Reshaping a nanobody against a Paenibacillus acyl carrier protein

Target acyl carrier protein: MPSPWLDRIRDLILRNETVKAAREEIGPDTDLIHDLGLDSIAIVHLLADLEVEFGITIDVEEIGLSLLRELRLLEAYVTSKVAASPGVPAGPAGRGG

Starting nanobody: QVQLVQSGGGLVQAGGSLRLSCAASVRLSDLGVMGWYRQAPGKQRELVADISNRGRADYADSGKGRFTISRDNAKNTVYLQMNRLKPEDTAVYYCHAFNITNPGSSAWGQGTQVTVSS

The predicted pose of the binder on its target:
């Protein structure tokens, strides 16, 4: 069963102007750095978008390099941060919008 | 909570080698990424290397070609092999892990001093 967060994260990735990949090319094993060519500026934008979308605070030190090399790891990171903030609604503004 | 216990480190002459170890209190497969950071006096903590739970390693430029990160799942331990050490590698080295199975879980080791004399 697909993760409820993966589709939302994929949508945020596709909002970054530097991403040229088709939606169906972005999956759990996608390397955001090498497959999608995200540079440091695009990564900063994506992390900020994730903070807004999921109502979380992202610690850049926790991200490192390897977490961005597999989308499933970024998704797991986001899921863990949402779970650590139990007051954050499961359906944030990006879906109902 | 995840505990990370570091060992290794110490004083070494320039050109020498050290191996740092970081033992986790949980299975490494439960930790999405483990890595090594370092902090010299008066500087911000910086990434040195990290490794995913599938074993994919990435390196910061400062240690690329000289440092190797590896993991031993049977021992729940991650290693940083540091070769051809330079005085600018002198710092406190910290192991870090992100636990993908437990909320809010960033864990840091206690720190290990590495001192490289010229």
């Amino acid at each position: 069963m697909p993760s409820p967060w993966l589709d939302r994260i994929r949508d945020l990735i596709l909002r970054n102007e530097t991403v040229k990949a088709a939606r169906e090319e972005i999956g759990p094993d996608t390397d955001l750095i090498h497959d999608l060519g995200l540079d440091s500026i695009a990564i900063v934008h994506l992390l900020a978008d994730l903070e807004v979308e999921f109502g979380i605070t992202i610690d850049v030190e926790e991200i490192g390099l390897s977490l961005l090399r597999e989308l499933r790891l970024l998704e797991a990171y986001v899921t863990s941060k949402v779970a650590a903030s139990p007051g954050v609604p499961a359906g944030p503004a990006g879906r109902g919008g | 909570q995840v505990q990370l216990v570091q060992s290794g480190g110490g004083l070494v002459q320039a050109g020498g080698s050290l191996r740092l170890s970081c033992a986790a209190s949980v299975r490494l497969s439960d930790l999405g990424v483990m890595g090594w950071y370092r902090q010299a006096p008066g500087k911000q903590r910086e990434l040195v290397a990290d490794i995913s739970n599938r074993g994919r390693a990435d390196y910061a430029d400062s240690g690329k070609g000289r440092f190797t990160i590896s993991r031993d799942n049977a021992k729940n331990t991650v290693y940083l092999q540091m070769n051809r050490l330079k005085p600018e590698d002198t710092a406190v080295y910290y192991c870090h892990a992100f636990n993908i199975t437990n909320p809010g879980s960033s864990a840091w080791g206690q720190g290990t001093q590495v001192t490289v004399s010229s």

The site spanned the target's Glu61 to Lys81, largely helical, plus loop residues Asp29 and Asp31. The nanobody's CDR2 lay against Leu65 to Arg72, its CDR3 reached Ala76, Tyr77 and Ser80, and its framework met Glu61. Nanobody numbering is sequential, and each round changed the working design, the best so far. Nothing was measured: all structures and binding effects are computational predictions.

In the first round, valine in place of the nanobody's Ile51 was predicted to disfavor complex formation. Ile51 had only grazed the target's Ser66, yet the variant had no reliable pose. The larger side chain may have supported CDR2 from within.

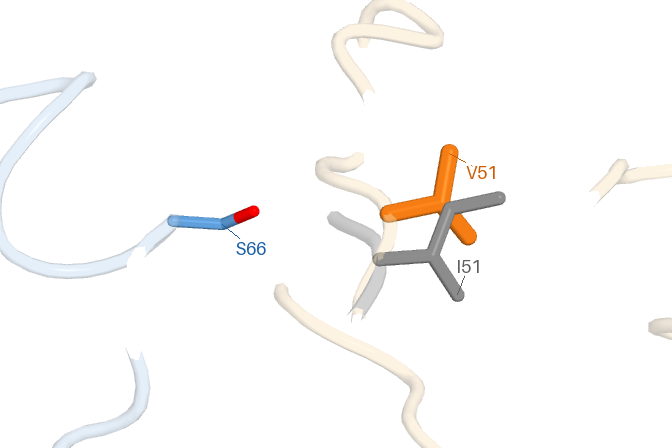
Valine in place of Ile51 near Ser66, with the old side chain gray, the new one orange and target residues blue. These views use one predicted model apiece and draw its polar contacts as dashes; some don't hold up in repeat predictions, and the text doesn't count them.

Proline in place of Asn99 in CDR3 was modelled as a probably neutral change. Asn99 had no lasting partner, whereas proline rested against the target's Ser80. Contacts elsewhere were both gained and lost, perhaps canceling out, and the change was not kept.

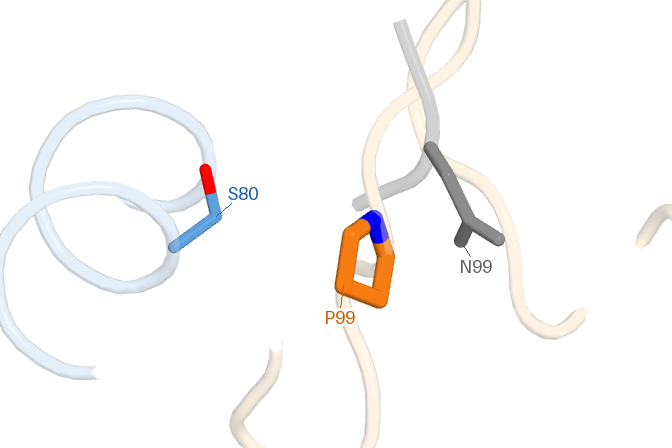
Proline in place of Asn99, beside the target's Ser80.

With glutamate in place of Asn53 and methionine in place of Asp58, the nanobody was expected to bind far less tightly. Asn53 had hydrogen-bonded to the target's Arg72, and Asp58 had bonded to Ser66 and formed a salt bridge with Arg69. No dependable pose emerged. Methionine could not replace those polar interactions, although either change might have been responsible.

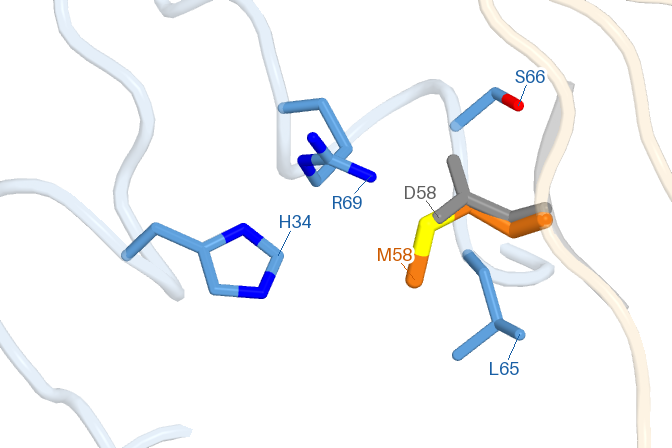
Methionine in place of Asp58, laid onto the earlier pose near the target's His34, Leu65, Ser66 and Arg69.

Aspartate in place of Asn53, with proline in place of Gly104, likely left predicted complex formation unaffected. Asp53 turned the hydrogen bond with the target's Arg72 into a salt bridge, while Pro104 traded glycine's backbone bond to Ser80 for packing against Thr79 and Ser80. The nanobody's Asp58 also lost its bond to Ser66. Neither change was retained.

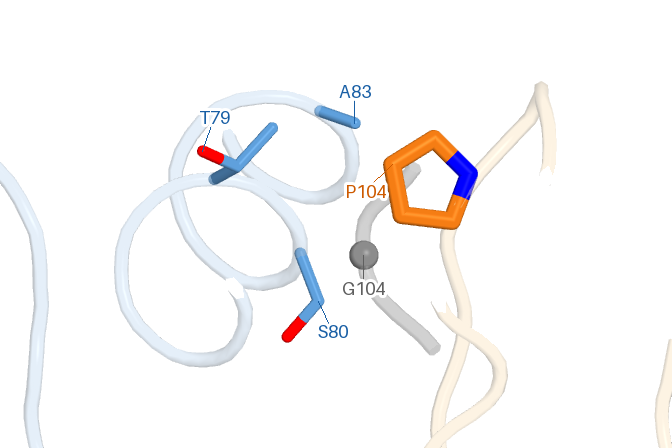
Proline in place of Gly104 near the target's Thr79, Ser80 and Ala83, with the old binder laid onto the new pose.

Valine in place of Phe98 probably made a much worse binder, by the prediction. The CDR3 ring had lain against the target's Tyr77 and Ser80, and without it no credible pose was found. Valine is also hydrophobic, so size or aromatic shape seemed to matter.

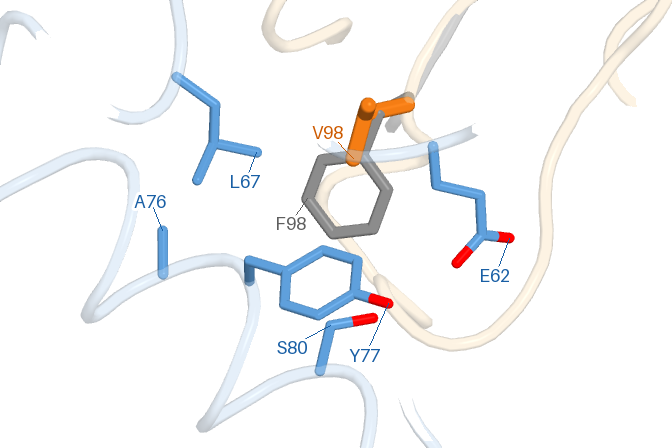
Valine in place of Phe98, laid onto the earlier pose near the target's Glu62, Leu67, Ala76, Tyr77 and Ser80.

With aspartate in place of Asn53 and serine in place of Asp58, the nanobody was expected to bind more tightly. Asp53 again formed a salt bridge with the target's Arg72. Ser58 stayed against Leu65, gave up the Ser66 bond and held Arg69 by a hydrogen bond instead of a salt bridge. Framework Tyr37 gained a bond to the target's Glu62 backbone. The credit could not be divided, and both changes entered the working design.

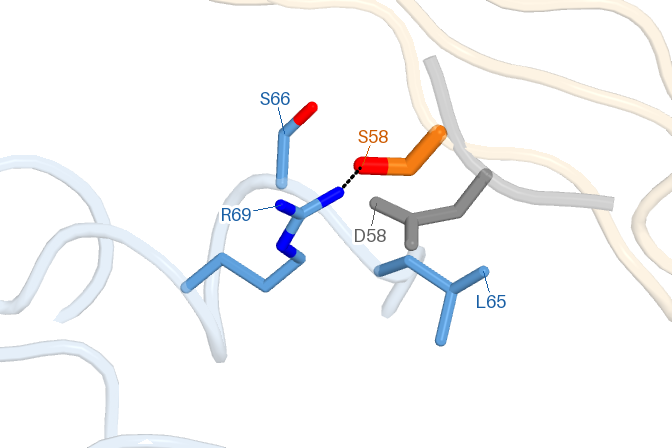
Serine in place of Asp58, with the target's Leu65, Ser66 and Arg69.

Aspartate in place of Phe98 was predicted to strongly disfavor complex formation. The ring had covered the target's Ala76, Tyr77 and Ser80, and the variant could not be placed reliably. A small charged group, costly to strip of water, presumably suited this partly nonpolar surface poorly.

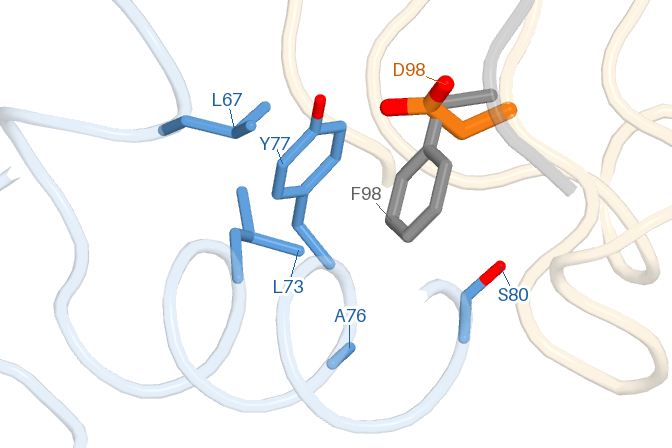
Aspartate in place of Phe98, laid onto the earlier pose near the target's Leu67, Leu73, Ala76, Tyr77 and Ser80.

Phenylalanine in place of Tyr59 was computed to be roughly neutral. Both rings merely brushed the target's Leu65, suggesting that the hydroxyl contributed little, though the nanobody's Asp50 stopped packing against that leucine. Tyrosine stayed.

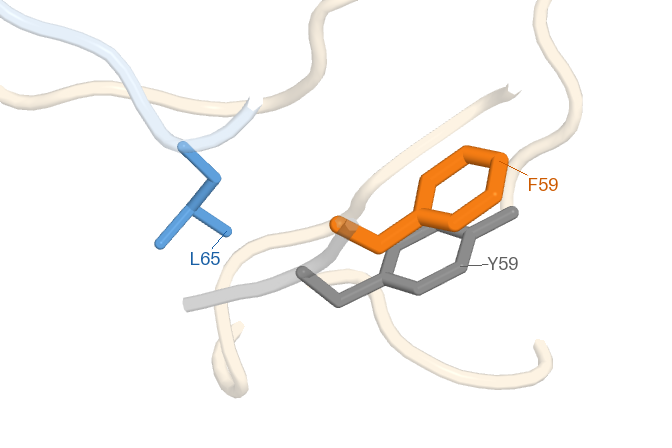
Phenylalanine in place of Tyr59, near the target's Leu65.

With valine in place of Pro103, the nanobody was expected to bind less tightly. Both residues touched the target's Ala83, so the contacts offered no explanation. Proline's ring restricts the backbone and may have helped shape CDR3.

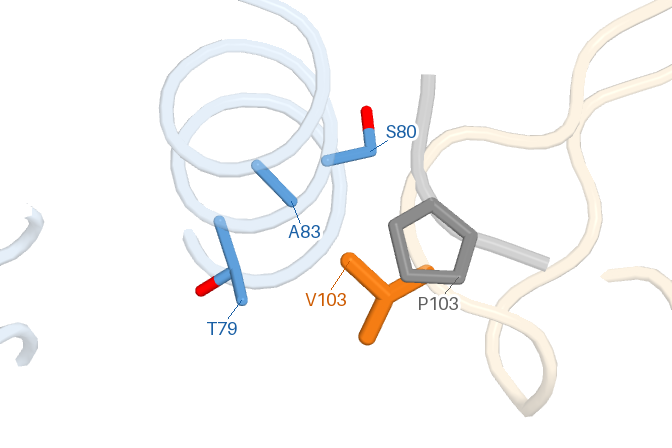
Valine in place of Pro103, near the target's Thr79, Ser80 and Ala83.

Phenylalanine in place of Ser58, with proline in place of Gly104, weighed heavily against complex formation in the prediction. Ser58 had met the target's Leu65 and Arg69, Gly104 had skimmed Ser80, and the variant had no convincing pose. Since Pro104 had appeared in a neutral pair, suspicion fell on the bulky ring, which could not replace serine's hydrogen bond, but it was not tested alone.

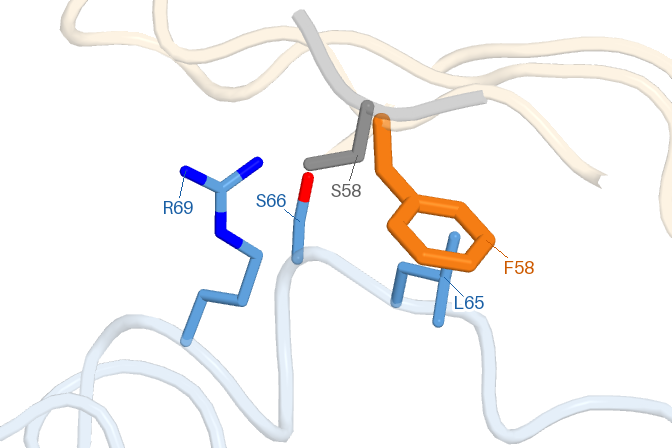
Phenylalanine in place of Ser58, laid onto the earlier pose near the target's Leu65, Ser66 and Arg69.

Tyrosine in place of His96, with isoleucine in place of Gly104, probably gave a worse binder, as modelled. Position 96 shifted its faint contact from the target's Glu62 to Gly64, and Ile104 pressed against Ser80, while the nanobody's Tyr37 lost its Glu62 bond. The added packing apparently did not offset whatever the pair disturbed.

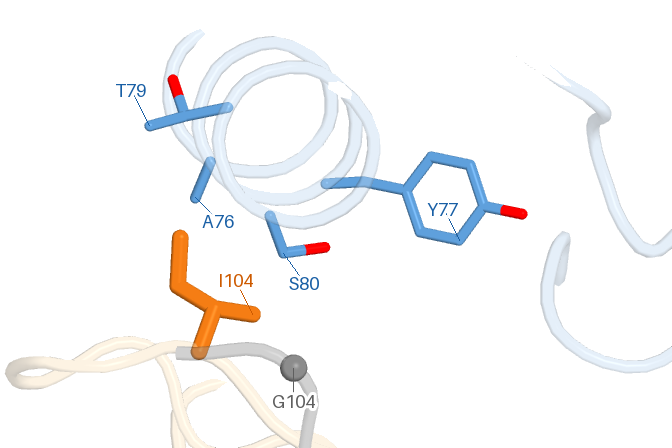
Isoleucine in place of Gly104 near the target's Ala76, Tyr77, Thr79 and Ser80, with the old binder laid onto the new pose.

With asparagine in place of His96, the nanobody was expected to bind far less tightly. Histidine's light touch on the target's Glu62 vanished, as did the bond from framework Tyr37 to that residue. These modest losses hardly explained so large an effect; histidine may have supported the base of CDR3.

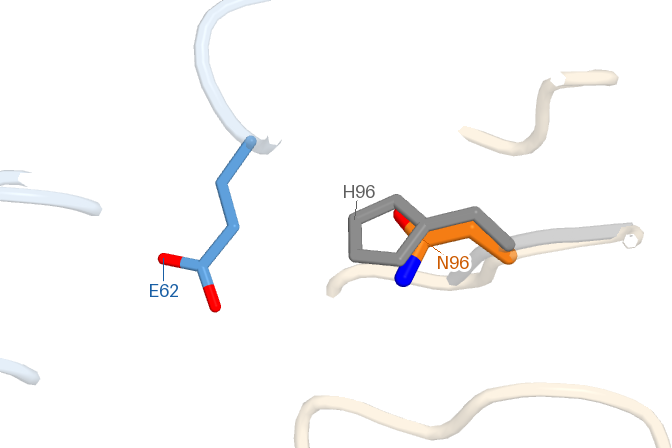
Asparagine in place of His96, near the target's Glu62.

Proline in place of Ile100 was predicted to strongly favor complex formation. Isoleucine had leaned on the target's Ala76, whereas proline packed against Tyr77 and made a backbone hydrogen bond to Ser80. The nanobody's Phe98 shifted from Ala76 toward Glu62, its Arg56 gained contact with Glu70, and its Tyr37 lost the Glu62 bond. Proline may have stiffened CDR3 in a shape that fitted the helix, and it joined the working design.

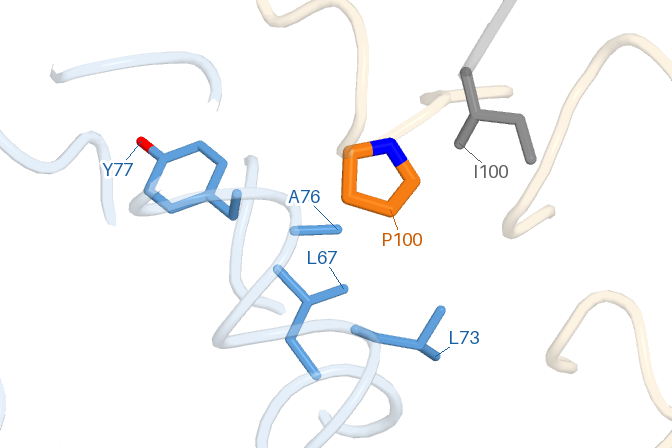
Proline in place of Ile100 near the target's Leu67, Leu73, Ala76 and Tyr77, with the old binder laid onto the new pose.

Tyrosine in place of Val33, with lysine in place of Ser52, was modelled as a much worse binder. Val33 in CDR1 had sat against the target's Ser66, and Ser52 had hydrogen-bonded to Glu70. No trustworthy pose remained. Lysine could in principle pair with glutamate, but either larger side chain may have crowded the interface.

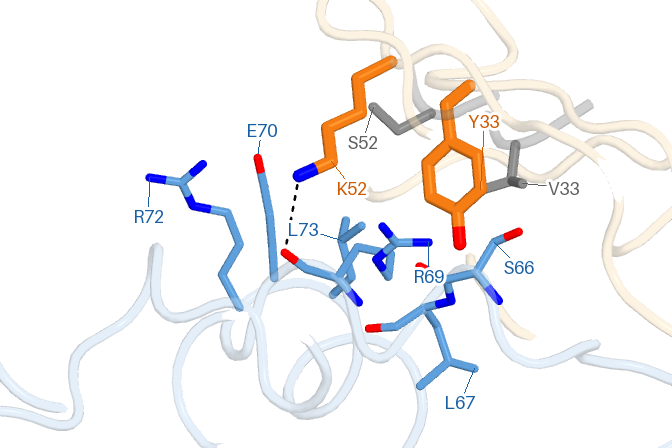
Tyrosine in place of Val33 and lysine in place of Ser52, with the target's Ser66, Leu67, Arg69, Glu70, Arg72 and Leu73.

With alanine in place of Asp53, the nanobody was expected to bind less tightly. The salt bridge to the target's Arg72 disappeared, and neighboring Ser52 and Arg54 lost their respective contacts with Glu70 and Arg72. The aspartate therefore seemed worthwhile despite lying near the like-charged Glu70.

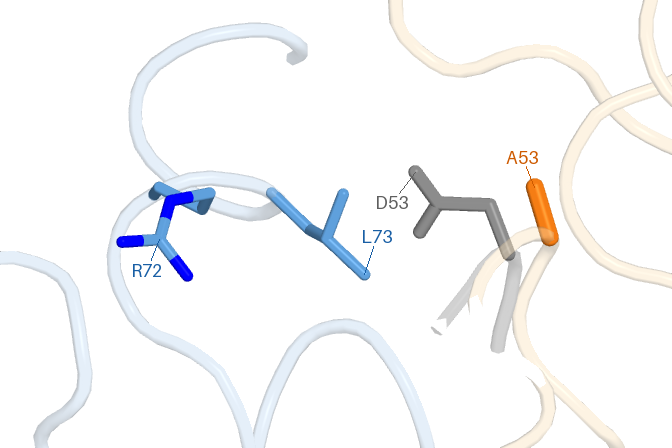
Alanine in place of Asp53, near the target's Arg72 and Leu73.

Arginine in place of Asp50, with methionine in place of Tyr59, was computed to sharply disfavor complex formation. Asp50 had hydrogen-bonded to the target's Leu65 backbone and to Ser66. The nanobody now took a different pose, with Arg50 meeting the target's Asn16, His45 and Asp49, and Met59 grazing Glu17. Losing the short acidic anchor was a plausible cause, though the changes were not separated.

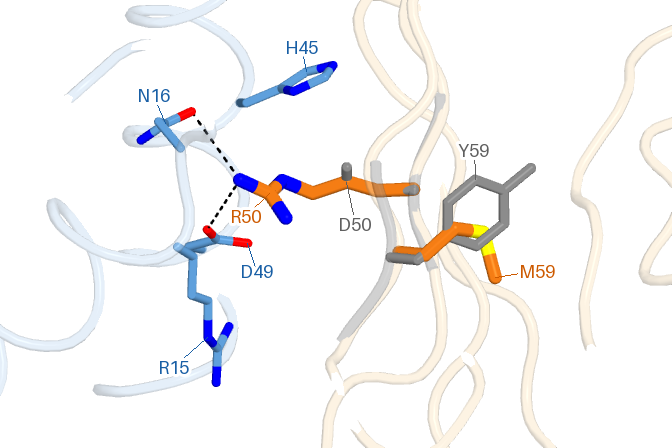
Arginine in place of Asp50 and methionine in place of Tyr59 near the target's Arg15, Asn16, His45 and Asp49, with the old binder laid onto the new pose.

Aspartate in place of Phe98, now alongside Pro100, again gave a far worse predicted binder. The ring had been packing against the target's Glu62 and Tyr77, and the variant had no settled pose. As before, lost aromatic bulk was the likely reason, perhaps compounded by repulsion from Glu62.

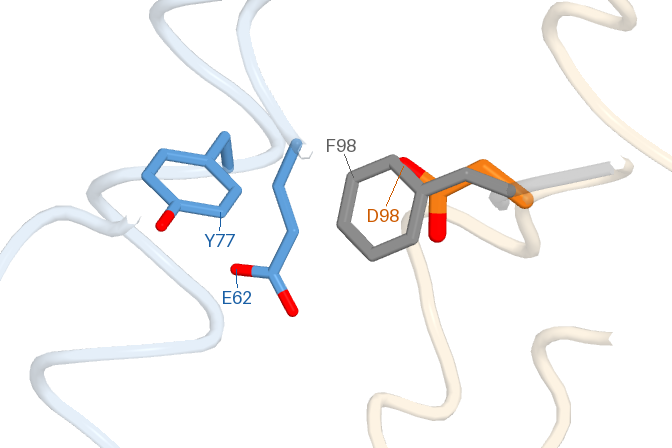
Aspartate in place of Phe98, laid onto the earlier pose near the target's Glu62 and Tyr77.

The best design carried Asp53, Ser58 and Pro100. It had a confidently modelled interface and was predicted to bind far better than the starting nanobody.

Final nanobody: QVQLVQSGGGLVQAGGSLRLSCAASVRLSDLGVMGWYRQAPGKQRELVADISDRGRASYADSGKGRFTISRDNAKNTVYLQMNRLKPEDTAVYYCHAFNPTNPGSSAWGQGTQVTVSS

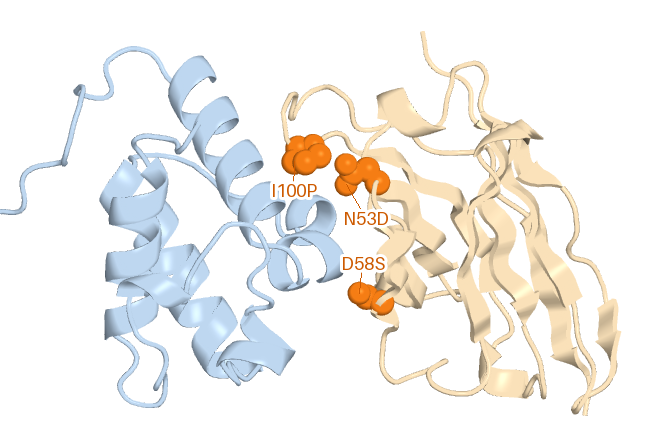
The final complex, with the target pale blue, the binder pale orange and side chains that differ from the start as orange spheres.

Against this target, the predictions favored a polar CDR2 with short side chains at key positions: Asp50 bonding to the target's Leu65 and Ser66, Ser52 to Glu70, Asp53 to Arg72 and Ser58 to Arg69. The nanobody's Arg54 and Arg56 supplied salt bridges to Asp29 and Asp31, and its framework Tyr37 and Arg45 held Glu61, though these four were never varied. In CDR3, the predictions favored aromatic Phe98 and rigid Pro100 against the target's Tyr77, with Pro103 beside Ser80.

They argued against small or acidic residues at nanobody position 98, and against replacing Ile51 or His96, which mattered despite scant target contact. Larger side chains at 33, 50, 52 and 58 also looked risky, although that evidence came only from paired changes.